# Mutations at the interface of a nanobody and a DUF1059 protein

The target is a DUF1059 domain-containing protein from Actinomycetota.

Target sequence: MSPDGDAPKELEFHYVLDCPCGTTLTGDTEDDIVDVSFAHLREKHPDMADDYERDHILFMARRVVKR

Starting nanobody, numbered sequentially along the chain: EVQLVESGGGLVQPGGSLRLSCAASGRTVSDLDMAWFRQAPGQEREFVAGISSDLDTILYADSVRGRFTNSRDNSKNTLYLQMNSLRAEDTAVYYCAAAEPSVLGNPLSTSFYDYWGQGTLVTVSS

In silico complex, binder last:
Amino acid sequence: MSPDGDAPKELEFHYVLDCPCGTTLTGDTEDDIVDVSFAHLREKHPDMADDYERDHILFMARRVVKR
Amino acid sequence: EVQLVESGGGLVQPGGSLRLSCAASGRTVSDLDMAWFRQAPGQEREFVAGISSDLDTILYADSVRGRFTNSRDNSKNTLYLQMNSLRAEDTAVYYCAAAEPSVLGNPLSTSFYDYWGQGTLVTVSS
């Protein structure tokens, strides 16, 4: 999320989205998970790729604390 | 286990407003992707608005964008749909739906959602 002085900076998050095909998609930022997800859709699910927008990806993804 | 109960439907004149509520039990509303669908007689259920569990991403169908507002009150475990500038074509049974997060699918499709309420009727008529 946005870097500012109000939040604990040592907590790190990334974004995760699981595809039913068995691939787990991850990204360090909202833009990253969106880019990775569209790349995956275009390569593995081309019939579906044009049906998605950025907000659909962000709707489905979850934010997970990095381990 | 997860139960969703809609309320707030009724008869309203065109241009009027209603606020629908979806009270959830069995799970916290912030742990689920949630949406409103509606079904007019003789039609399939259609997506109206959604709100994601974790990122609070909000989706709207084009037909309602700018008129409806989707929101969540975690302290009451309730999802709301504020409907303004209502039109005759908004007449339908409105359903609350919920899905487990983090699975790629089609959030505009009924098949994406695992849990459903029984619906609340909204009638917009002069």

All structures are computer models of target and binder, and all binding outcomes are predictions drawn from them.

## CDR1 and CDR2 at target F59

The model says D33→I strengthens the interface with the target. In CDR1, the original aspartate lies against target F59, whereas isoleucine reaches both F59 and M60. Binder L55 also gains contact with target A61. The gain probably comes from replacing a charge, which is costly to bury, with a hydrocarbon that suits these nonpolar helix residues. This design becomes the baseline.

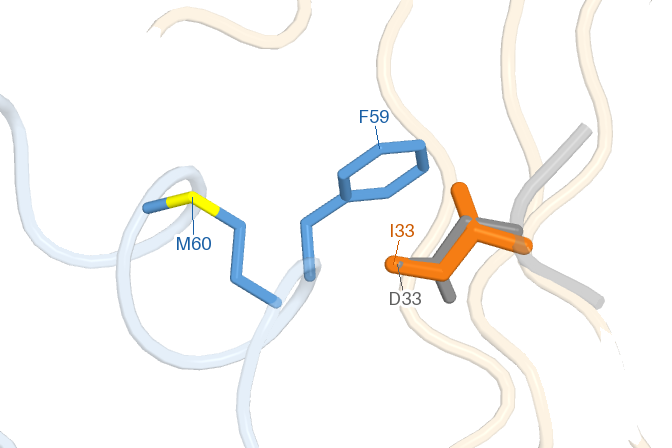
D33→I beside target F59 and M60, with the old side chain in gray, the new one in orange and target residues in blue. Here and below, any dashes link polar atoms that lie close in one sampled model; only those that persist from model to model count as bonds in the text.

The I51→V variant is thought to leave the binder about as able to bind as the baseline. Either side chain at this CDR2 position only grazes target F59, so removing a carbon apparently costs little. I51 is retained.

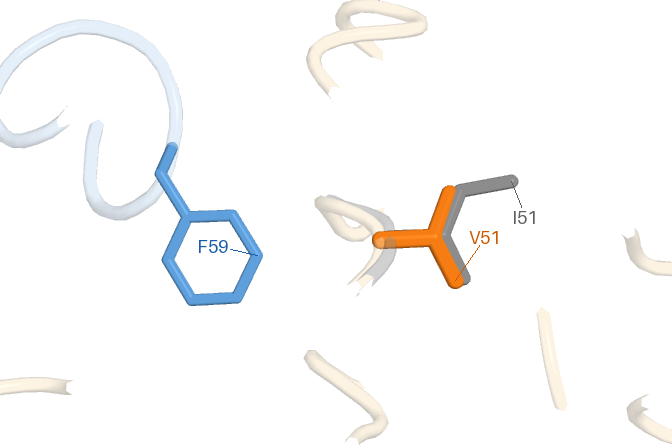
I51→V near target F59.

## CDR3 contacts

With L104→Y, the binder is predicted to be looser than the baseline. Leucine sits among target L17, C19, Y52 and M60, while its backbone hydrogen bonds to that of target D18. The tyrosine variant cannot be placed reliably, so its contacts are unknown. Its size or its polar hydroxyl may be unsuited to this largely hydrophobic pocket. L104 stays.

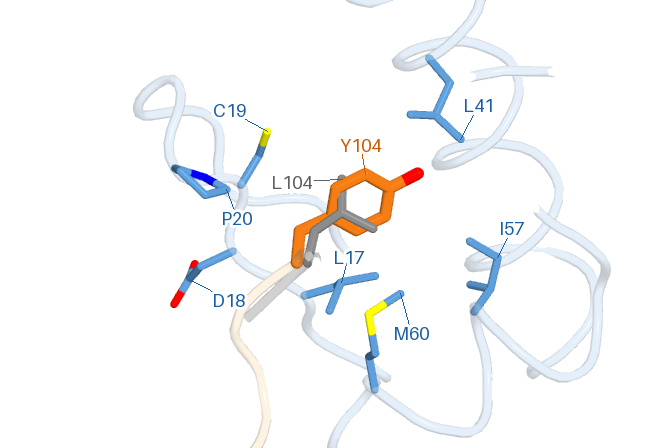
L104→Y with target L17, D18, C19, P20, L41, I57 and M60.

According to the model, P107→V leaves the interface about as strong as before. Proline rests on target F59 and M60, and valine keeps these contacts while adding H56. A compact nonpolar side chain seems sufficient here, although the added contact brings no evident benefit. The baseline keeps proline.

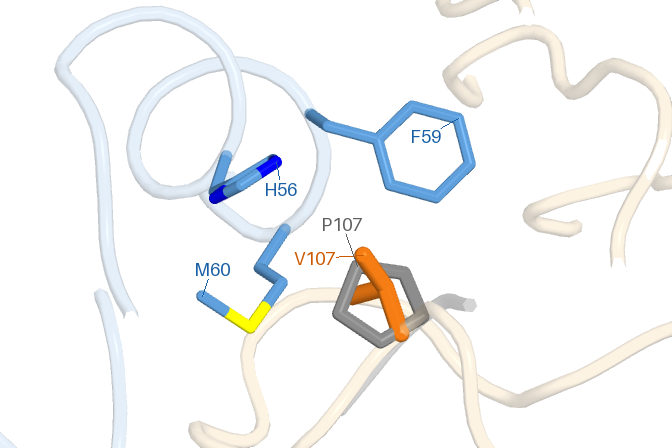
P107→V against target H56, F59 and M60.

## CDR2 and CDR3 along the target helix and strands

The G50→K variant is expected to be far less able to bind. This CDR2 glycine barely reaches target F59, and with lysine the model finds no dependable binding arrangement. A long, charged side chain may crowd the space beside the target's aromatic ring. The mutation is dropped.

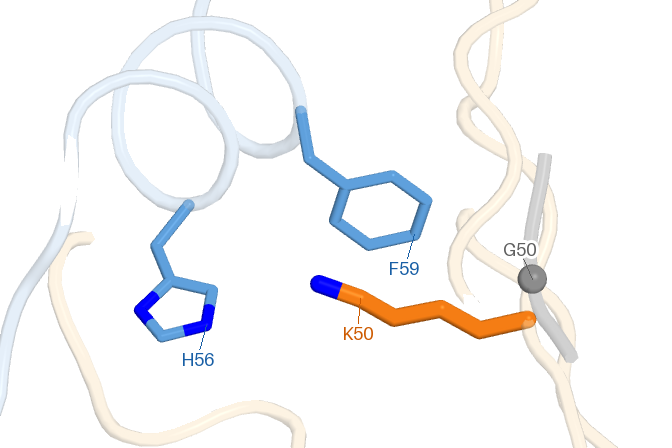
G50→K near target H56 and F59.

The next design, G50→H + S102→I, is predicted to bind far more loosely than the baseline. Before mutation, G50 skims target F59, and S102 in CDR3 forms backbone hydrogen bonds with target D18 and M60. The variant has no trustworthy placement. Both mutations add bulk close to the target, but this design cannot separate their effects, and neither is kept.

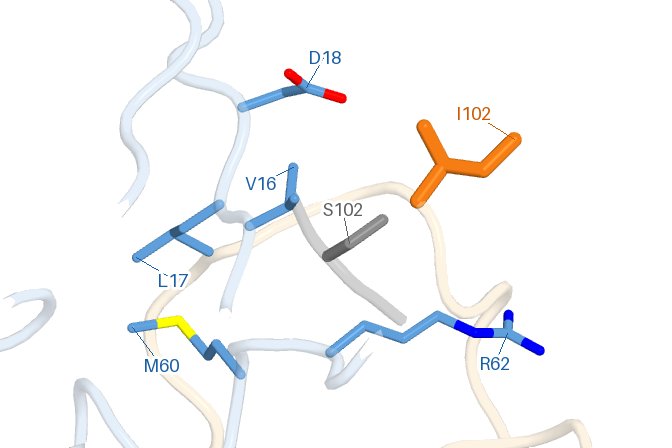
S102→I, with the variant laid onto the earlier design's pose, beside target V16, L17, D18, M60 and R62.

The model indicates that T57→V leaves interface strength essentially intact. In CDR2, threonine touches target D55, L58 and F59, while the similarly shaped valine touches only L58 and F59. Shape may therefore matter more than the hydroxyl here. T57 remains.

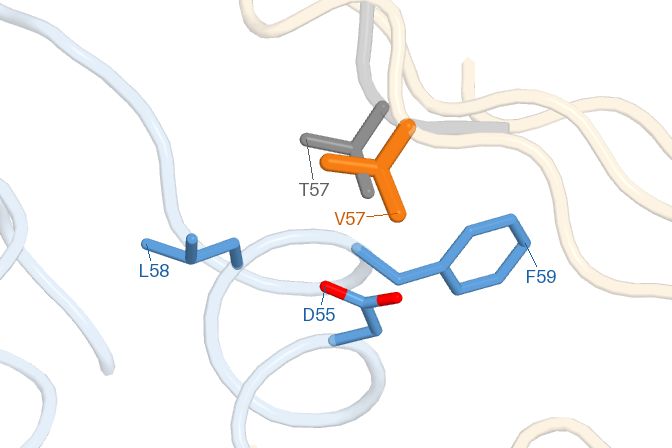
T57→V beside target D55, L58 and F59.

The G50→Y + P101→E variant is thought to be much less able to bind. In the baseline, G50 lies at the edge of target F59, and P101 in CDR3 rests against target R62. Glutamate could in principle pair with that arginine, but no reliable complex emerges. Crowding at position 50, loss of the rigid proline or both could be responsible. Both mutations are discarded.

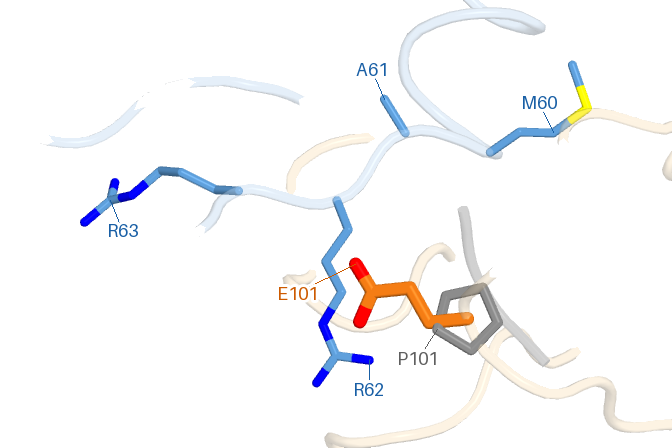
P101→E, with the variant laid onto the earlier design's pose, near target M60, A61, R62 and R63.

## Aromatic and aliphatic contacts around the helix

With F112→Y, the binder is predicted to be tighter than the baseline. Both rings at this CDR3 position lie against target M60, a favorable pairing of aromatic and sulfur-containing side chains. The hydroxyl makes no identified bond to the target, so the contacts do not explain the gain. Y112 joins I33 in the new baseline.

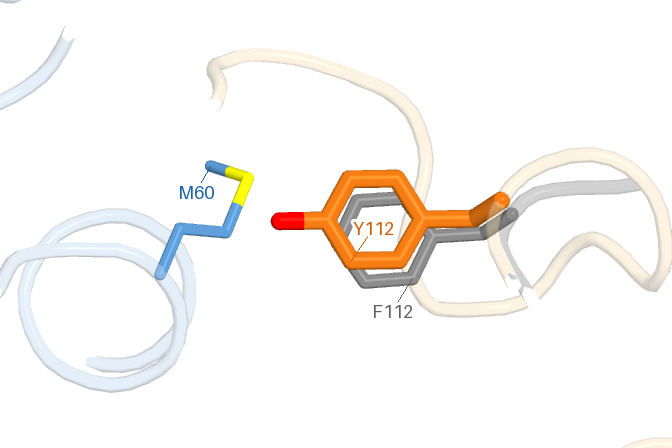
F112→Y against target M60.

The model says Y113→F leaves the interface about equally strong. Tyrosine at this CDR3 position only brushes target F59, whereas phenylalanine makes fuller contact with it. This closer meeting of aromatic rings yields no clear advantage, and the baseline keeps Y113.

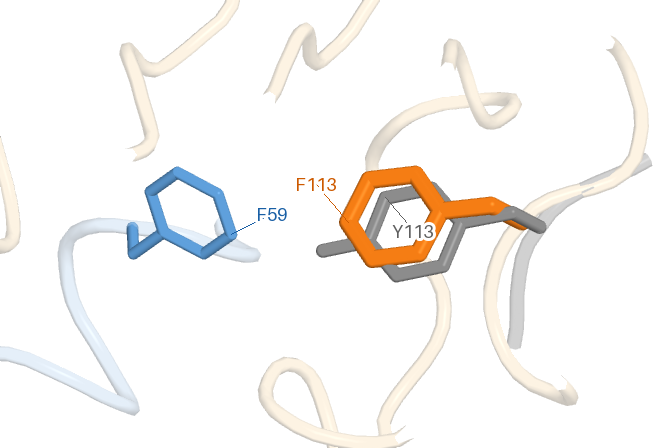
Y113→F near target F59.

The L55→V variant is expected to be about as able to bind as the baseline. The CDR2 leucine contacts target Y15, L58 and A61, while the shorter valine retains only Y15. The lost contacts apparently contribute little. The mutation is not adopted.

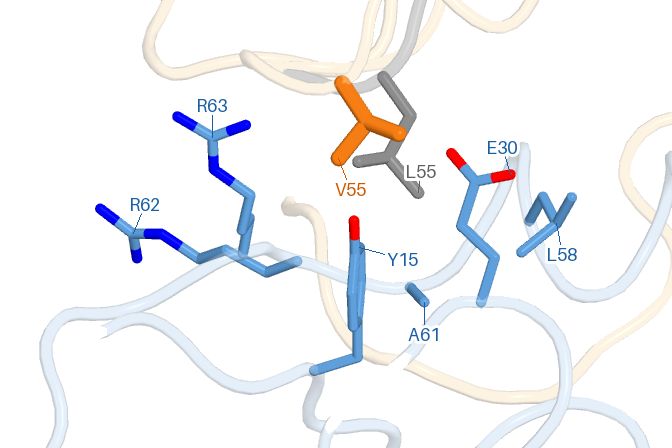
L55→V with target Y15, E30, L58, A61, R62 and R63.

## CDR3 at the target strand and pocket

Combining V103→I + L104→T gives a binder predicted to be far looser than the baseline. V103 makes only glancing contact with target L17, D18 and M60, while L104 occupies the hydrophobic pocket. The model cannot position the variant with confidence. The smaller, more polar threonine may fill that pocket poorly, though an effect of I103 cannot be excluded. Neither mutation is carried forward.

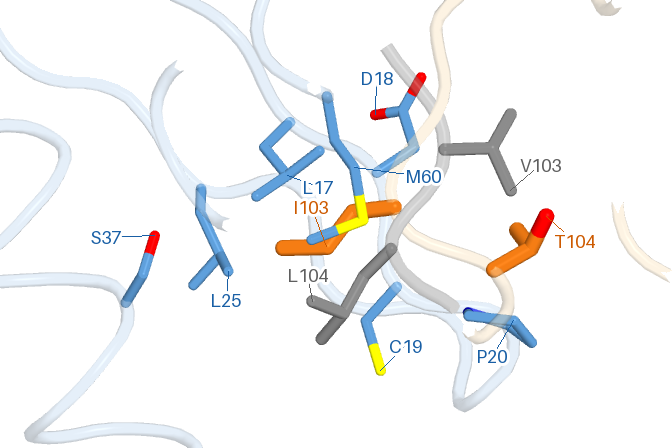
V103→I + L104→T, with the variant laid onto the earlier design's pose, near target L17, D18, C19, P20, L25, S37 and M60.

In the model, L104→F preserves the strength of the interface. Phenylalanine keeps leucine's contacts with target L17, C19, Y52 and M60 and the backbone bond to D18, and it also reaches L41. Since the pocket accepts a ring, the earlier loss with tyrosine probably stems from the hydroxyl. With no clear gain, L104 stays.

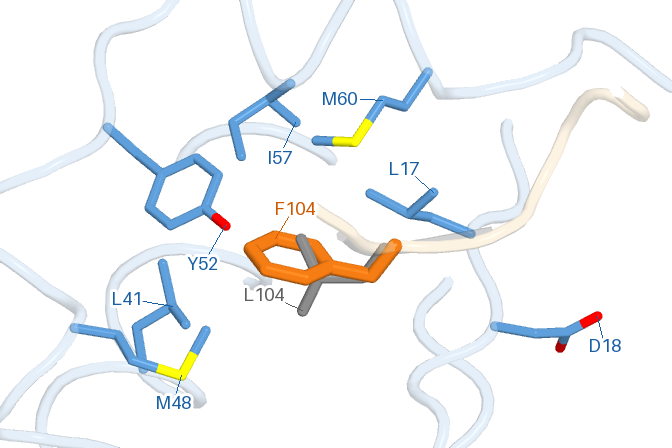
L104→F among target L17, D18, L41, M48, Y52, I57 and M60.

The P101→I variant is thought to be less able to bind. Proline lies against target R62, whereas isoleucine holds no consistent contact with the target. Proline's ring may both supply that contact and brace the neighboring backbone, which would also fit the loss in the design containing E101. P101 is retained.

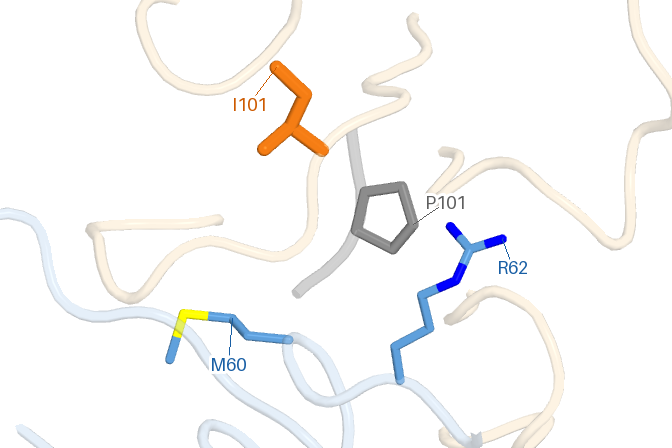
P101→I near target M60 and R62.

The S102→G + Y113→F design is predicted to bind more tightly than the baseline. Glycine gives up serine's hydrogen bond to the backbone of target V16 but keeps the backbone bonds with D18 and M60. F113 again meets target F59, and binder P107 gains contact with target H56. Y113→F alone was neutral on the same baseline, which points to glycine, either by itself or together with F113. Removing the side chain may let the loop settle more comfortably against the target. Both mutations enter the baseline.

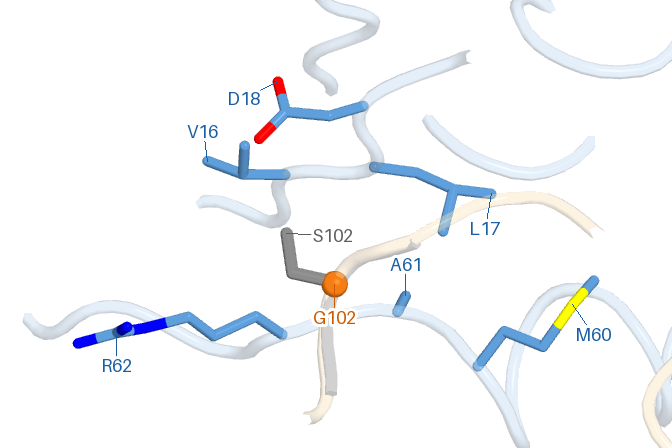
S102→G beside target V16, L17, D18, M60, A61 and R62.

The model says G102→I greatly weakens the interface. The backbone bonds with target D18 and M60 persist, and isoleucine adds contact with V16, so lost contacts do not account for the result. A bulky, branched side chain may strain the loop where it runs close to the target, consistent with the earlier design containing I102. G102 stays.

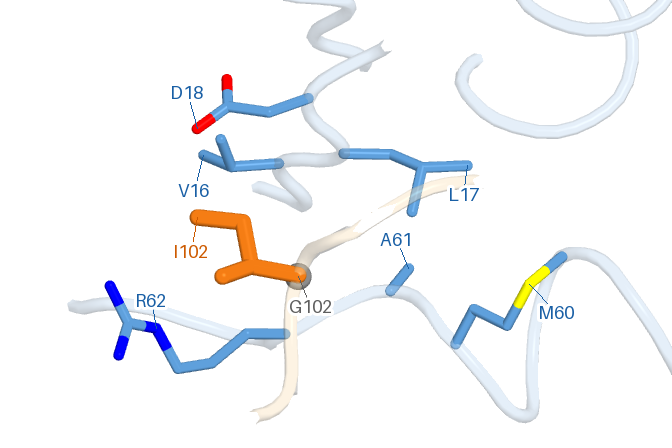
G102→I beside target V16, L17, D18, M60, A61 and R62.

## CDR2 at the target helix

The G50→S variant is expected to be far less able to bind. Serine makes fuller contact with target F59 than glycine does, but other contacts disappear: binder T57 loses target L58, binder L59 loses target D55, and binder P107 loses target H56. Even a small side chain seems to shift the helix away from its surrounding contacts, in line with the large losses in the designs containing K50, H50 or Y50. G50 is retained.

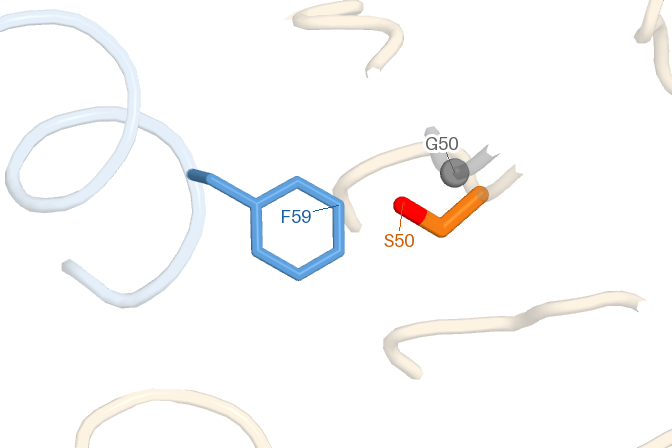
G50→S beside target F59.

## The resulting interface

The best design carries D33→I + S102→G + F112→Y + Y113→F. It is predicted to bind far better than the starting nanobody, and its interface is modeled with confidence.

Final sequence: EVQLVESGGGLVQPGGSLRLSCAASGRTVSDLIMAWFRQAPGQEREFVAGISSDLDTILYADSVRGRFTNSRDNSKNTLYLQMNSLRAEDTAVYYCAAAEPGVLGNPLSTSYFDYWGQGTLVTVSS

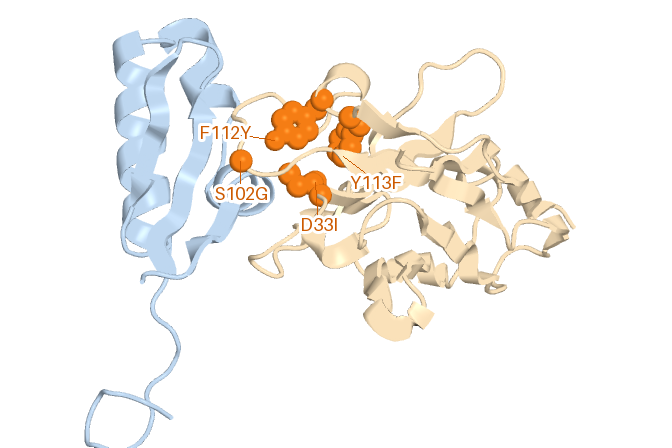
The final complex, with the target in pale blue, the binder in pale orange and side chains that differ from the start as orange spheres.

The predictions favor largely nonpolar cover over target F59 and M60. On the binder, isoleucine is preferred to aspartate at 33 and tyrosine to phenylalanine at 112, with S52, T57, L59, P107 and F113 completing the contact with the helix. Valine is tolerated at binder positions 51, 55, 57 and 107 but offers no clear gain.

They also favor a CDR3 that lies close along the target, with P101 against target R62, the G102 backbone bonded to D18 and M60, and the G105 backbone bonded to Y52. Binder position 104 needs a large hydrophobic side chain, leucine or phenylalanine, for the pocket formed by target L17, C19, Y52 and M60. In CDR2, D54 adds a hydrogen bond to the backbone of target R63.

The changes to avoid, on these predictions, are adding a side chain at binder position 50, placing branched bulk at 102, replacing P101 and putting a polar group into the pocket at 104. Room for a close fit appears to matter more to this target than additional contact.